Biochemist: Let's start with the two sequences.
The target, a DUF59 domain-containing protein from Candidatus Woesearchaeota archaeon: MISKKELIEIFEDVIDPEINIDIWTMGLIYDYKIEKDRVWIKMTFTTPTCPFGPELIEEIKSKVLNKGLEFCDIDITFEPPWKPSEDLKEMLGIVD
The starting binder, a nanobody: EVQLVESGGGVVQPGGSLRLSCVASRIEDGPRPDAWYRQTPGNQRDWLATITRGNNIFYADSVKGRFTVSRDNAKNTVYLQMNSLRPEDTALYYCRDIHYGYWGQGTLVTVSS

Here is the predicted structure of the unmutated complex.
Amino acid sequence: MISKKELIEIFEDVIDPEINIDIWTMGLIYDYKIEKDRVWIKMTFTTPTCPFGPELIEEIKSKVLNKGLEFCDIDITFEPPWKPSEDLKEMLGIVD
Amino acid sequence: EVQLVESGGGVVQPGGSLRLSCVASRIEDGPRPDAWYRQTPGNQRDWLATITRGNNIFYADSVKGRFTVSRDNAKNTVYLQMNSLRPEDTALYYCRDIHYGYWGQGTLVTVSS
């Protein structure tokens, strides 16, 4: 069974290659559930056309399964659509 | 309940230095501080610096070259080294966990002769 801390550390290690910031800080993880031999993850991308989506999904699954879990289920959603947080806007110099 | 606790504030002369610290008081499965802000009376909090877990570091232009953010993962602590302090740096300084949106209570820095 993976701990909440271990799962969050995995998210912090997965870097969005377009922005070069980890997916946890970006707020791409909407929800997760940890069970005995499985993890379910609800997440998004910055856009529906993200060309790196499949690689990011595979990286997350690989890291979770390397912790000894049997299953890692990832649901991609765009509801709600992702928006950068105010913190992220400051970091990236985004002006509305 | 998780709290972020800042320390290291004080009174210093212009040109002086201070190091601020921020630690999460209950860190099991909890938030980790990653950003610094400051606030002067009557104004919104101004972002200063962020250090991500991937060690990407971001600074506001107003402090770049004078302030340095760093992290000690073993202590779950984020630091702000402030050099070449100016009277306009006088403010209440806050740390933050960006993901959960938590704030500390603040530590006061006064730069005056």
Where on the target does the nanobody sit?

Structural biologist: On a patch with two characters. One side is charged: the target's helical K4, K5, E9, E12 and D13, with D87 and E90 on another helix. The other is greasier: W24 and M91 on helices, I21 in a loop. In the starting design, the binder's R32 and R53 form salt bridges with target acids, and R96 pairs with D87. F58 packs on I21 and M91, while H99 and Y100 lie against W24. Binder numbers simply run along the chain. Everything here, structures and binding effects alike, is computational prediction; no experimental measurement stands behind it.

Biochemist: The first mutant carries G30T, N55G, N56R and H99R. G30 in CDR1 and N55 in CDR2 have no steady contact with the target. N56, also CDR2, hydrogen-bonds to the backbone of the target's N20, and H99 in CDR3 hydrogen-bonds to W24's backbone and packs on its side chain. What happens?

Structural biologist: The set is computed to be favorable, and it becomes the best design so far. R56 now reaches the backbones of I19 and N20 and packs on N20. R99 keeps W24 and adds the backbone of I29. T30 and G55 still touch nothing steadily. The longer arginines probably help by reaching more backbone, but the four substitutions come together, so none can claim the gain.

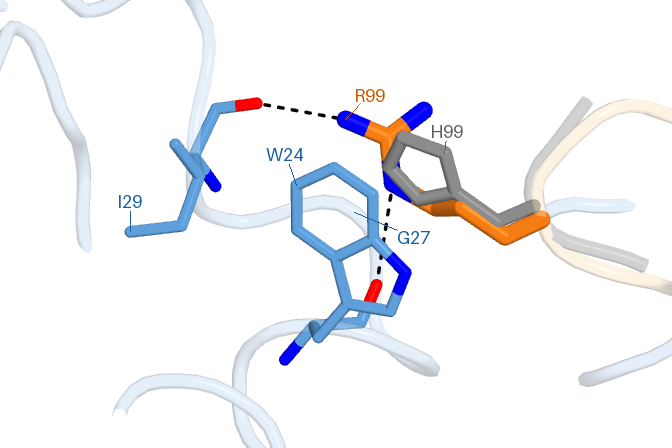
H99R near the target's W24, G27 and I29, with the old side chain in gray, the new one in orange and the target's residues in blue. Here and below, any dashes link polar atoms that lie close in one sampled model; the description keeps to bonds found in a majority of the models.

Biochemist: Next, R32K with R96D. R32 in CDR1 makes salt bridges with the target's E9 and E12; R96 in CDR3 packs on D87 and forms a salt bridge with it.

Structural biologist: This pair is a large predicted loss, so it is not kept. The model no longer places the mutant reliably, which leaves no new contacts to read. R96D puts an acid where a base had faced the acidic D87, and that repulsion is a likely contributor. R32K keeps its positive charge, but its own effect is not isolated.

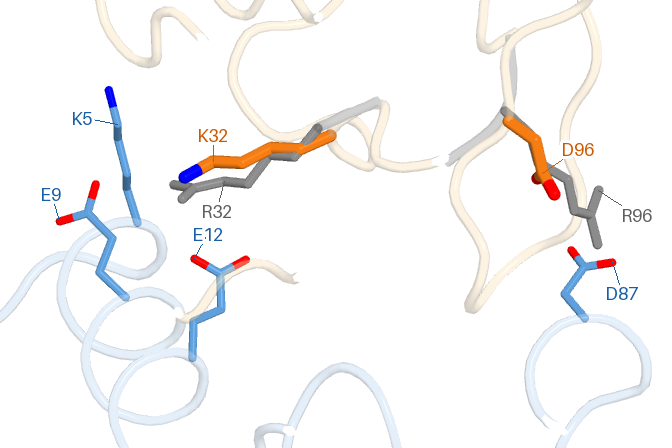
R32K and R96D, with the target's K5, E9, E12 and D87.

Biochemist: Now a single substitution, R56N. In the best design so far, R56 hydrogen-bonds to the backbones of the target's I19 and N20 and packs on N20.

Structural biologist: On its own, it is computed to be unfavorable, and R56 stays. N56 still bonds to N20, through both backbone and side chain, but I19's backbone and the packing are gone. The shorter side chain presumably cannot cover as much of this loop.

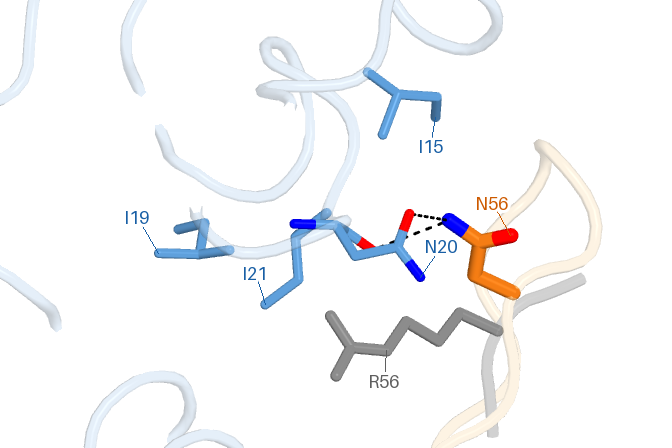
R56N beside the target's I15, I19, N20 and I21.

Biochemist: What about R53Y, R56Q, F58Y and I98L together? The first three are in CDR2: R53 packs on the target's E12, R56 holds the I19–N20 loop, and F58 packs on I21 and M91. I98, in CDR3, packs on D87.

Structural biologist: The predicted loss is large, and the mutant is dropped. Its binding pose can't be trusted, so the individual effects stay hidden. One plausible factor is that two positive charges vanish beside an acidic stretch of the target.

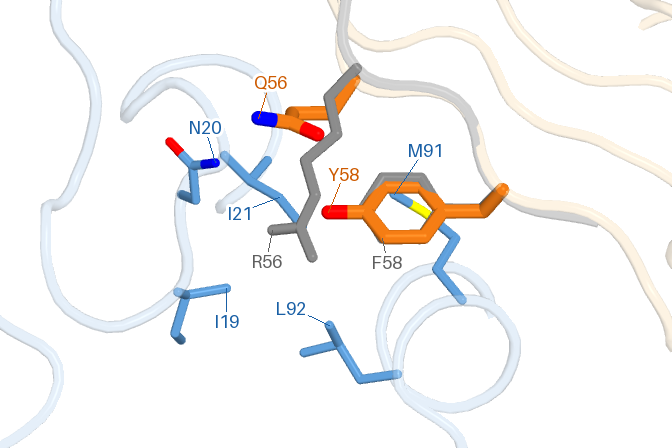
F58Y and R56Q laid onto the earlier design's pose, near the target's I19, N20, I21, M91 and L92.

Biochemist: The next mutant has T50A, G54N, I98H and R99N. T50 packs on the target's M91, G54 only brushes E12, I98 packs on D87, and R99 packs on W24 while bonding to the backbones of W24 and I29.

Structural biologist: Again strongly unfavorable by computation, so the best design so far is unchanged. No dependable placement emerges here either. R99N swaps a long side chain for a short one, which may forfeit the reach to W24 and I29, though three other substitutions share the blame.

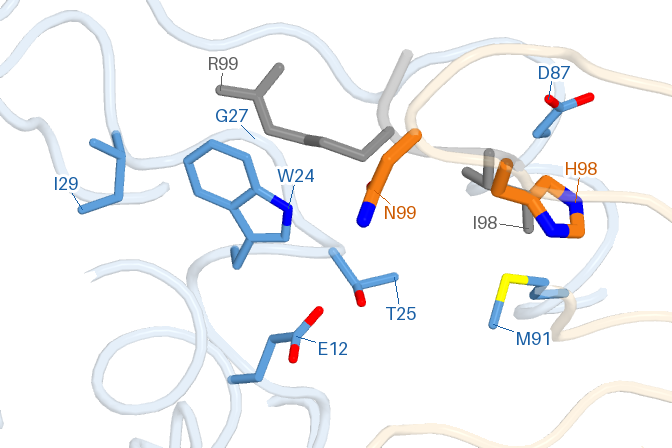
R99N and I98H, with the target's E12, W24, T25, G27, I29, D87 and M91.

Biochemist: T52L comes alone. T52, in CDR2, has only loose contact with the target's I21, D22 and M91.

Structural biologist: That one is a predicted gain, and L52 is carried forward. Leucine packs firmly on I21, T25 and M91, and the binder's R53 also picks up packing on E9. A larger, greasier side chain likely suits this mostly nonpolar pocket better than a small polar one.

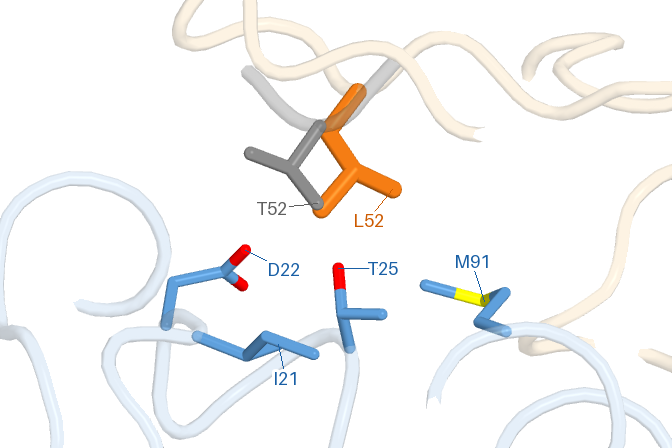
T52L against the target's I21, D22, T25 and M91.

Biochemist: Then P31I with P33A, both in CDR1. Neither proline has a steady contact with the target.

Structural biologist: The pair is computed to be favorable and joins the best design so far. Neither new residue touches the target, but their neighbor T30 now packs on the target's I8. Removing two prolines frees the loop's backbone, which may let it settle better; the contacts alone don't prove that, or divide the credit.

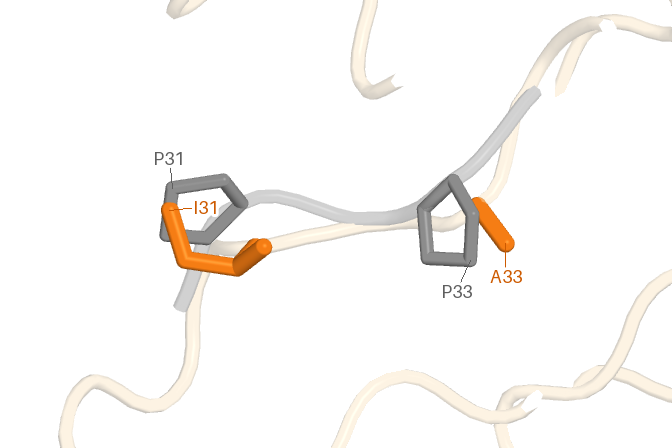
P31I and P33A in the binder, with no target residue close enough to be drawn.

Biochemist: Now R32H, R53H, F58M and R96Y. R32 pairs with the target's E12. R53 packs on E9 and E12, bonds to E9's backbone and forms salt bridges with E12 and D13. F58 packs on I21 and M91, and R96 pairs with D87.

Structural biologist: A predicted loss, so the mutant is set aside. The binder takes up a different pose: H32 has no steady contact, H53 sits loosely near the target's Y30 and Y32, M58 packs on G27, W82 and K83, and Y96 on E79 and P80. Giving up three arginines probably removes much of the charge pairing that holds the original pose.

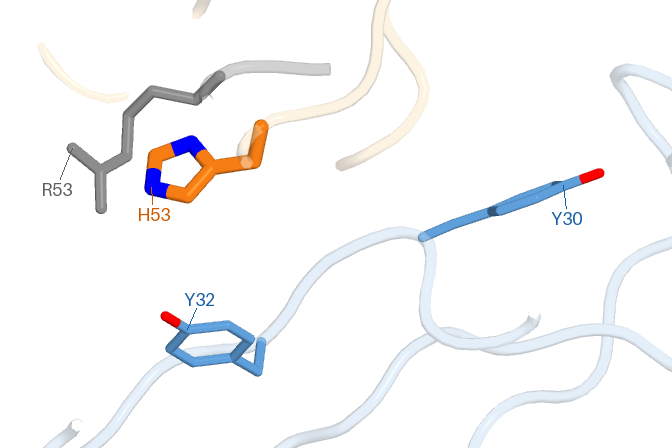
R53H near the target's Y30 and Y32, with the old binder laid onto the new pose.

Biochemist: R96K with G101D is next. R96 packs on the target's D87 and forms a salt bridge with it; G101, also CDR3, has no steady contact.

Structural biologist: The combination is computed to be unfavorable and is not adopted. Yet K96 keeps both the packing and the salt bridge, D101 touches nothing, and I98 and R99 even gain packing on the target's T25. The contacts don't explain this loss.

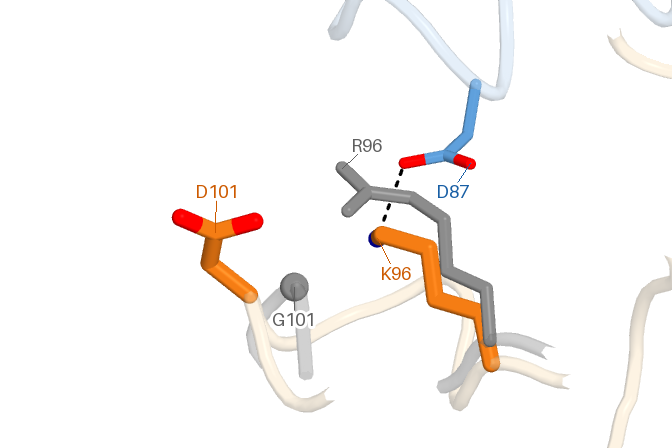
R96K and G101D, with the target's D87.

Biochemist: What of E28D, T30G, A33I and R56N? E28 forms a salt bridge with the target's K4, T30 packs on K4, K5 and I8, A33 touches nothing, and R56 bonds to N20's backbone.

Structural biologist: Another predicted loss; the best design so far stands. D28 no longer reaches K4, and G30 only grazes I8 and W24. I33 makes no contact, N56 keeps its backbone bond to N20, and D29 gains packing on K4. Glycine's missing side chain plausibly explains T30's lost packing, but not how much each substitution costs.

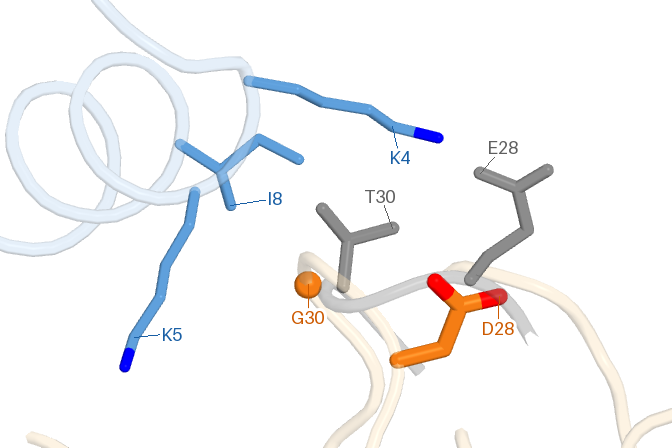
T30G and E28D near the target's K4, K5 and I8.

Biochemist: The next set is D29Q, R53N, F58V and Y100K. D29 packs on the target's K5, R53 engages E9, E12 and D13, F58 packs on I21 and M91, and Y100 packs on W24.

Structural biologist: Computed to be highly unfavorable, and discarded. The prediction offers no believable pose, so nothing can be said of new contacts. Losing R53's positive charge opposite three acids is a reasonable suspect, but it is one of four changes.

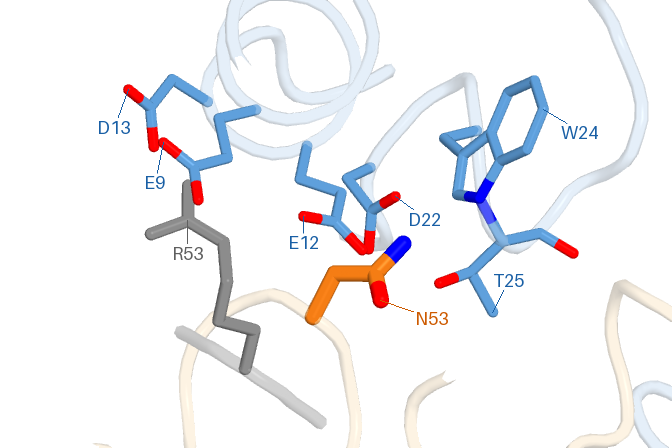
R53N laid onto the earlier design's pose, near the target's E9, E12, D13, D22, W24 and T25.

Biochemist: D34V and G101D, then. D34 is in CDR1, G101 in CDR3, and neither has a steady contact with the target.

Structural biologist: Even so, the predicted loss is large, and both original residues stay. V34 and D101 make no contacts either, but the pose shifts: D29 loses its packing on the target's K5, and T30 its packing on K4 and I8. The effect seems to run through the binder's own structure, and the contacts don't say how.

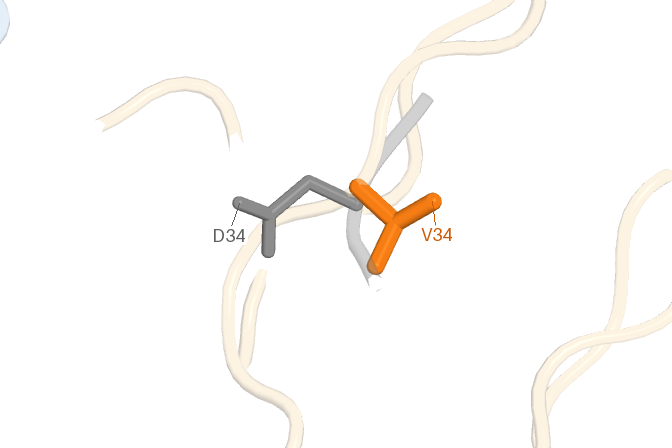
D34V, with the old binder laid onto the new pose and no target residue close enough to be drawn.

Biochemist: Now E28D with R96K. E28 pairs with the target's K4, and R96 with D87.

Structural biologist: Essentially neutral in the prediction, so the best design so far is kept as it is. D28 loses the K4 salt bridge, being one carbon shorter, while K96 holds D87 by packing and charge. Since R96K is tolerated here, G101D looks the likelier culprit in the earlier pairing, though that remains an inference.

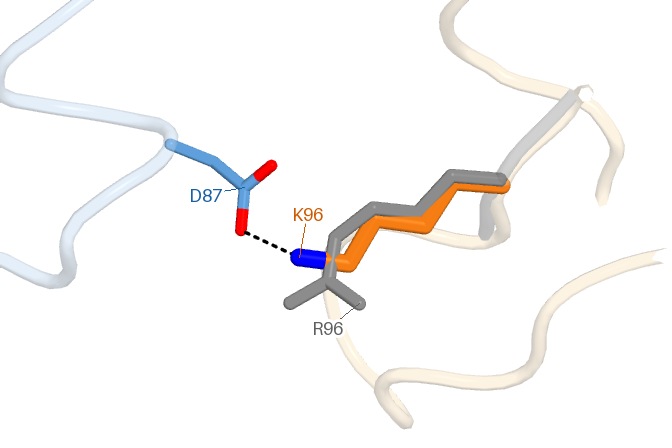
R96K at the target's D87.

Biochemist: And E28D, A33I, D34L and G101D together? Only E28 touches the target, through K4.

Structural biologist: A large predicted loss, and no part of it is kept. The model can't settle on a pose. Three of the four positions had no contact to lose, so the contacts give no explanation; a disturbed loop structure is possible.

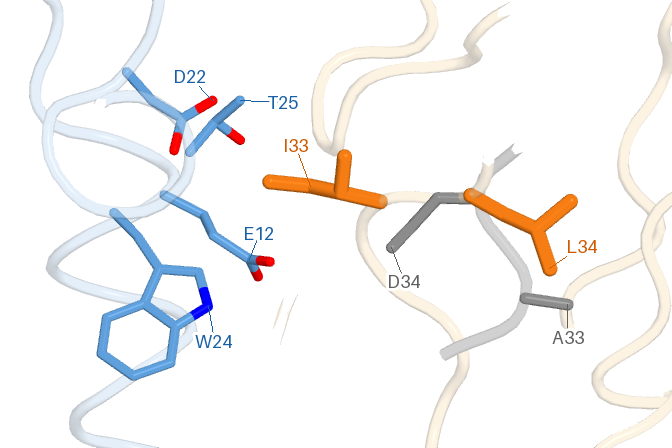
A33I and D34L laid onto the earlier design's pose, near the target's E12, D22, W24 and T25.

Biochemist: Next come D29G, R53E, R56A and F58G. D29 packs on the target's K5, R53 engages E9, E12 and D13, R56 bonds to N20's backbone, and F58 packs on I21 and M91.

Structural biologist: Strongly unfavorable by computation, so the mutant is rejected, again without a trustworthy pose. R53E places a negative charge opposite three acids, and repulsion there is a likely part of the problem. The other substitutions remove side chains that had contacts, so the blame can't be divided.

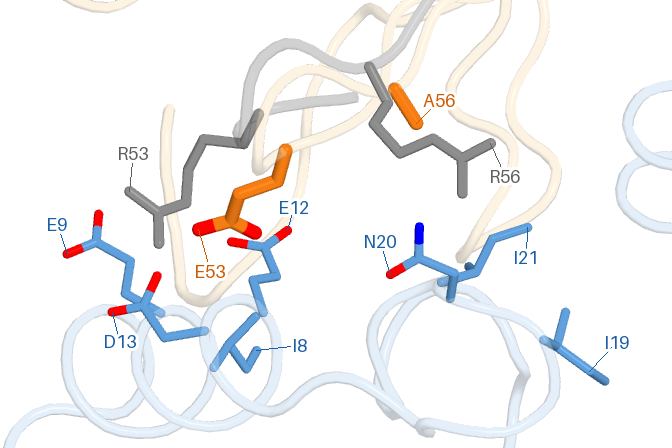
R56A and R53E laid onto the earlier design's pose, near the target's I8, E9, E12, D13, I19, N20 and I21.

Biochemist: R32E with R99N. R32 has its salt bridge with the target's E12; R99 packs on W24 and bonds to the backbones of W24 and I29.

Structural biologist: The predicted loss is large, and neither substitution is carried forward. E32 now sits near E12 with the same charge, which probably repels. N99 still packs on W24 but loses both backbone bonds, and L52 loses its packing on M91.

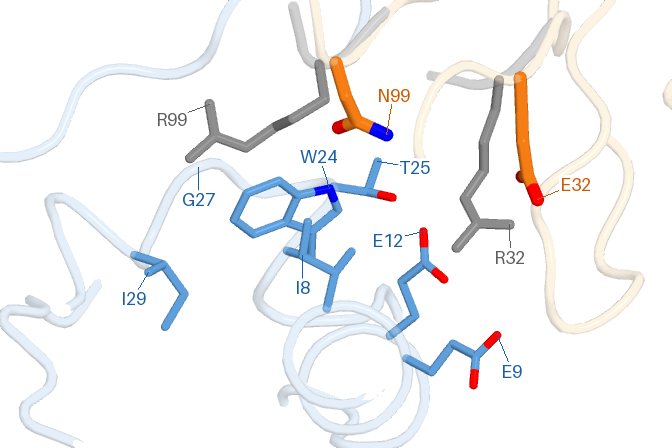
R99N and R32E, with the target's I8, E9, E12, W24, T25, G27 and I29.

Biochemist: So which design ends up as the best overall?

Structural biologist: The one that joins the first set of four, T52L, and the P31I and P33A pair. It is a large predicted gain over the start.
The best design overall: EVQLVESGGGVVQPGGSLRLSCVASRIEDTIRADAWYRQTPGNQRDWLATILRGGRIFYADSVKGRFTVSRDNAKNTVYLQMNSLRPEDTALYYCRDIRYGYWGQGTLVTVSS

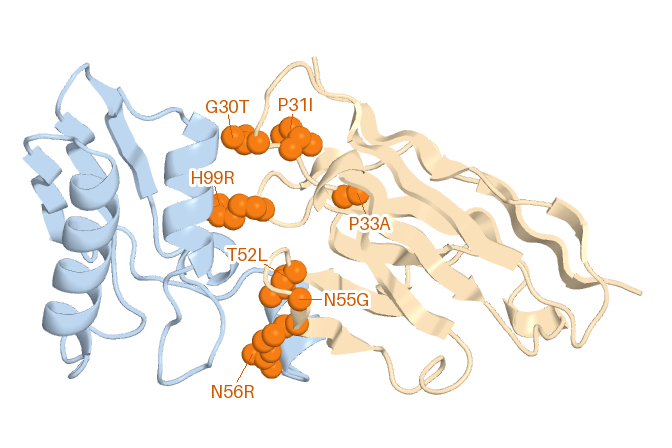
The whole final complex, with the target in pale blue, the binder in pale orange and the side chains that differ from the start as orange spheres.

Biochemist: What does this target want from a binder?

Structural biologist: The predictions favor positive charge facing its acids. R53 serves E9, E12 and D13, and R32 serves E12; every replacement tried at either position falls in a losing mutant, though always alongside other changes. At 96, a base suits D87: lysine keeps the salt bridge, whereas aspartate and tyrosine appear only in losing sets.

Against the greasy surface, L52 has the clearest support, because T52L is tested alone. F58 packs on I21 and M91, and Y100 on W24; their replacements all lose, but never in isolation.

For the loops, long side chains that reach backbone look best. R56 beats asparagine in a direct test. R99 arrives in a winning set, and asparagine there appears only in losing ones.

Some positions matter without touching the target. I31 and A33 come in together with a gain, while changes at D34 and G101 appear only in losing mutants, so both are best left alone. E28 seems more forgiving, since E28D is neutral alongside R96K.

Above all, avoid acids facing E9, E12, D13 or D87, and avoid trimming the side chains that reach the I19–N20 loop or W24.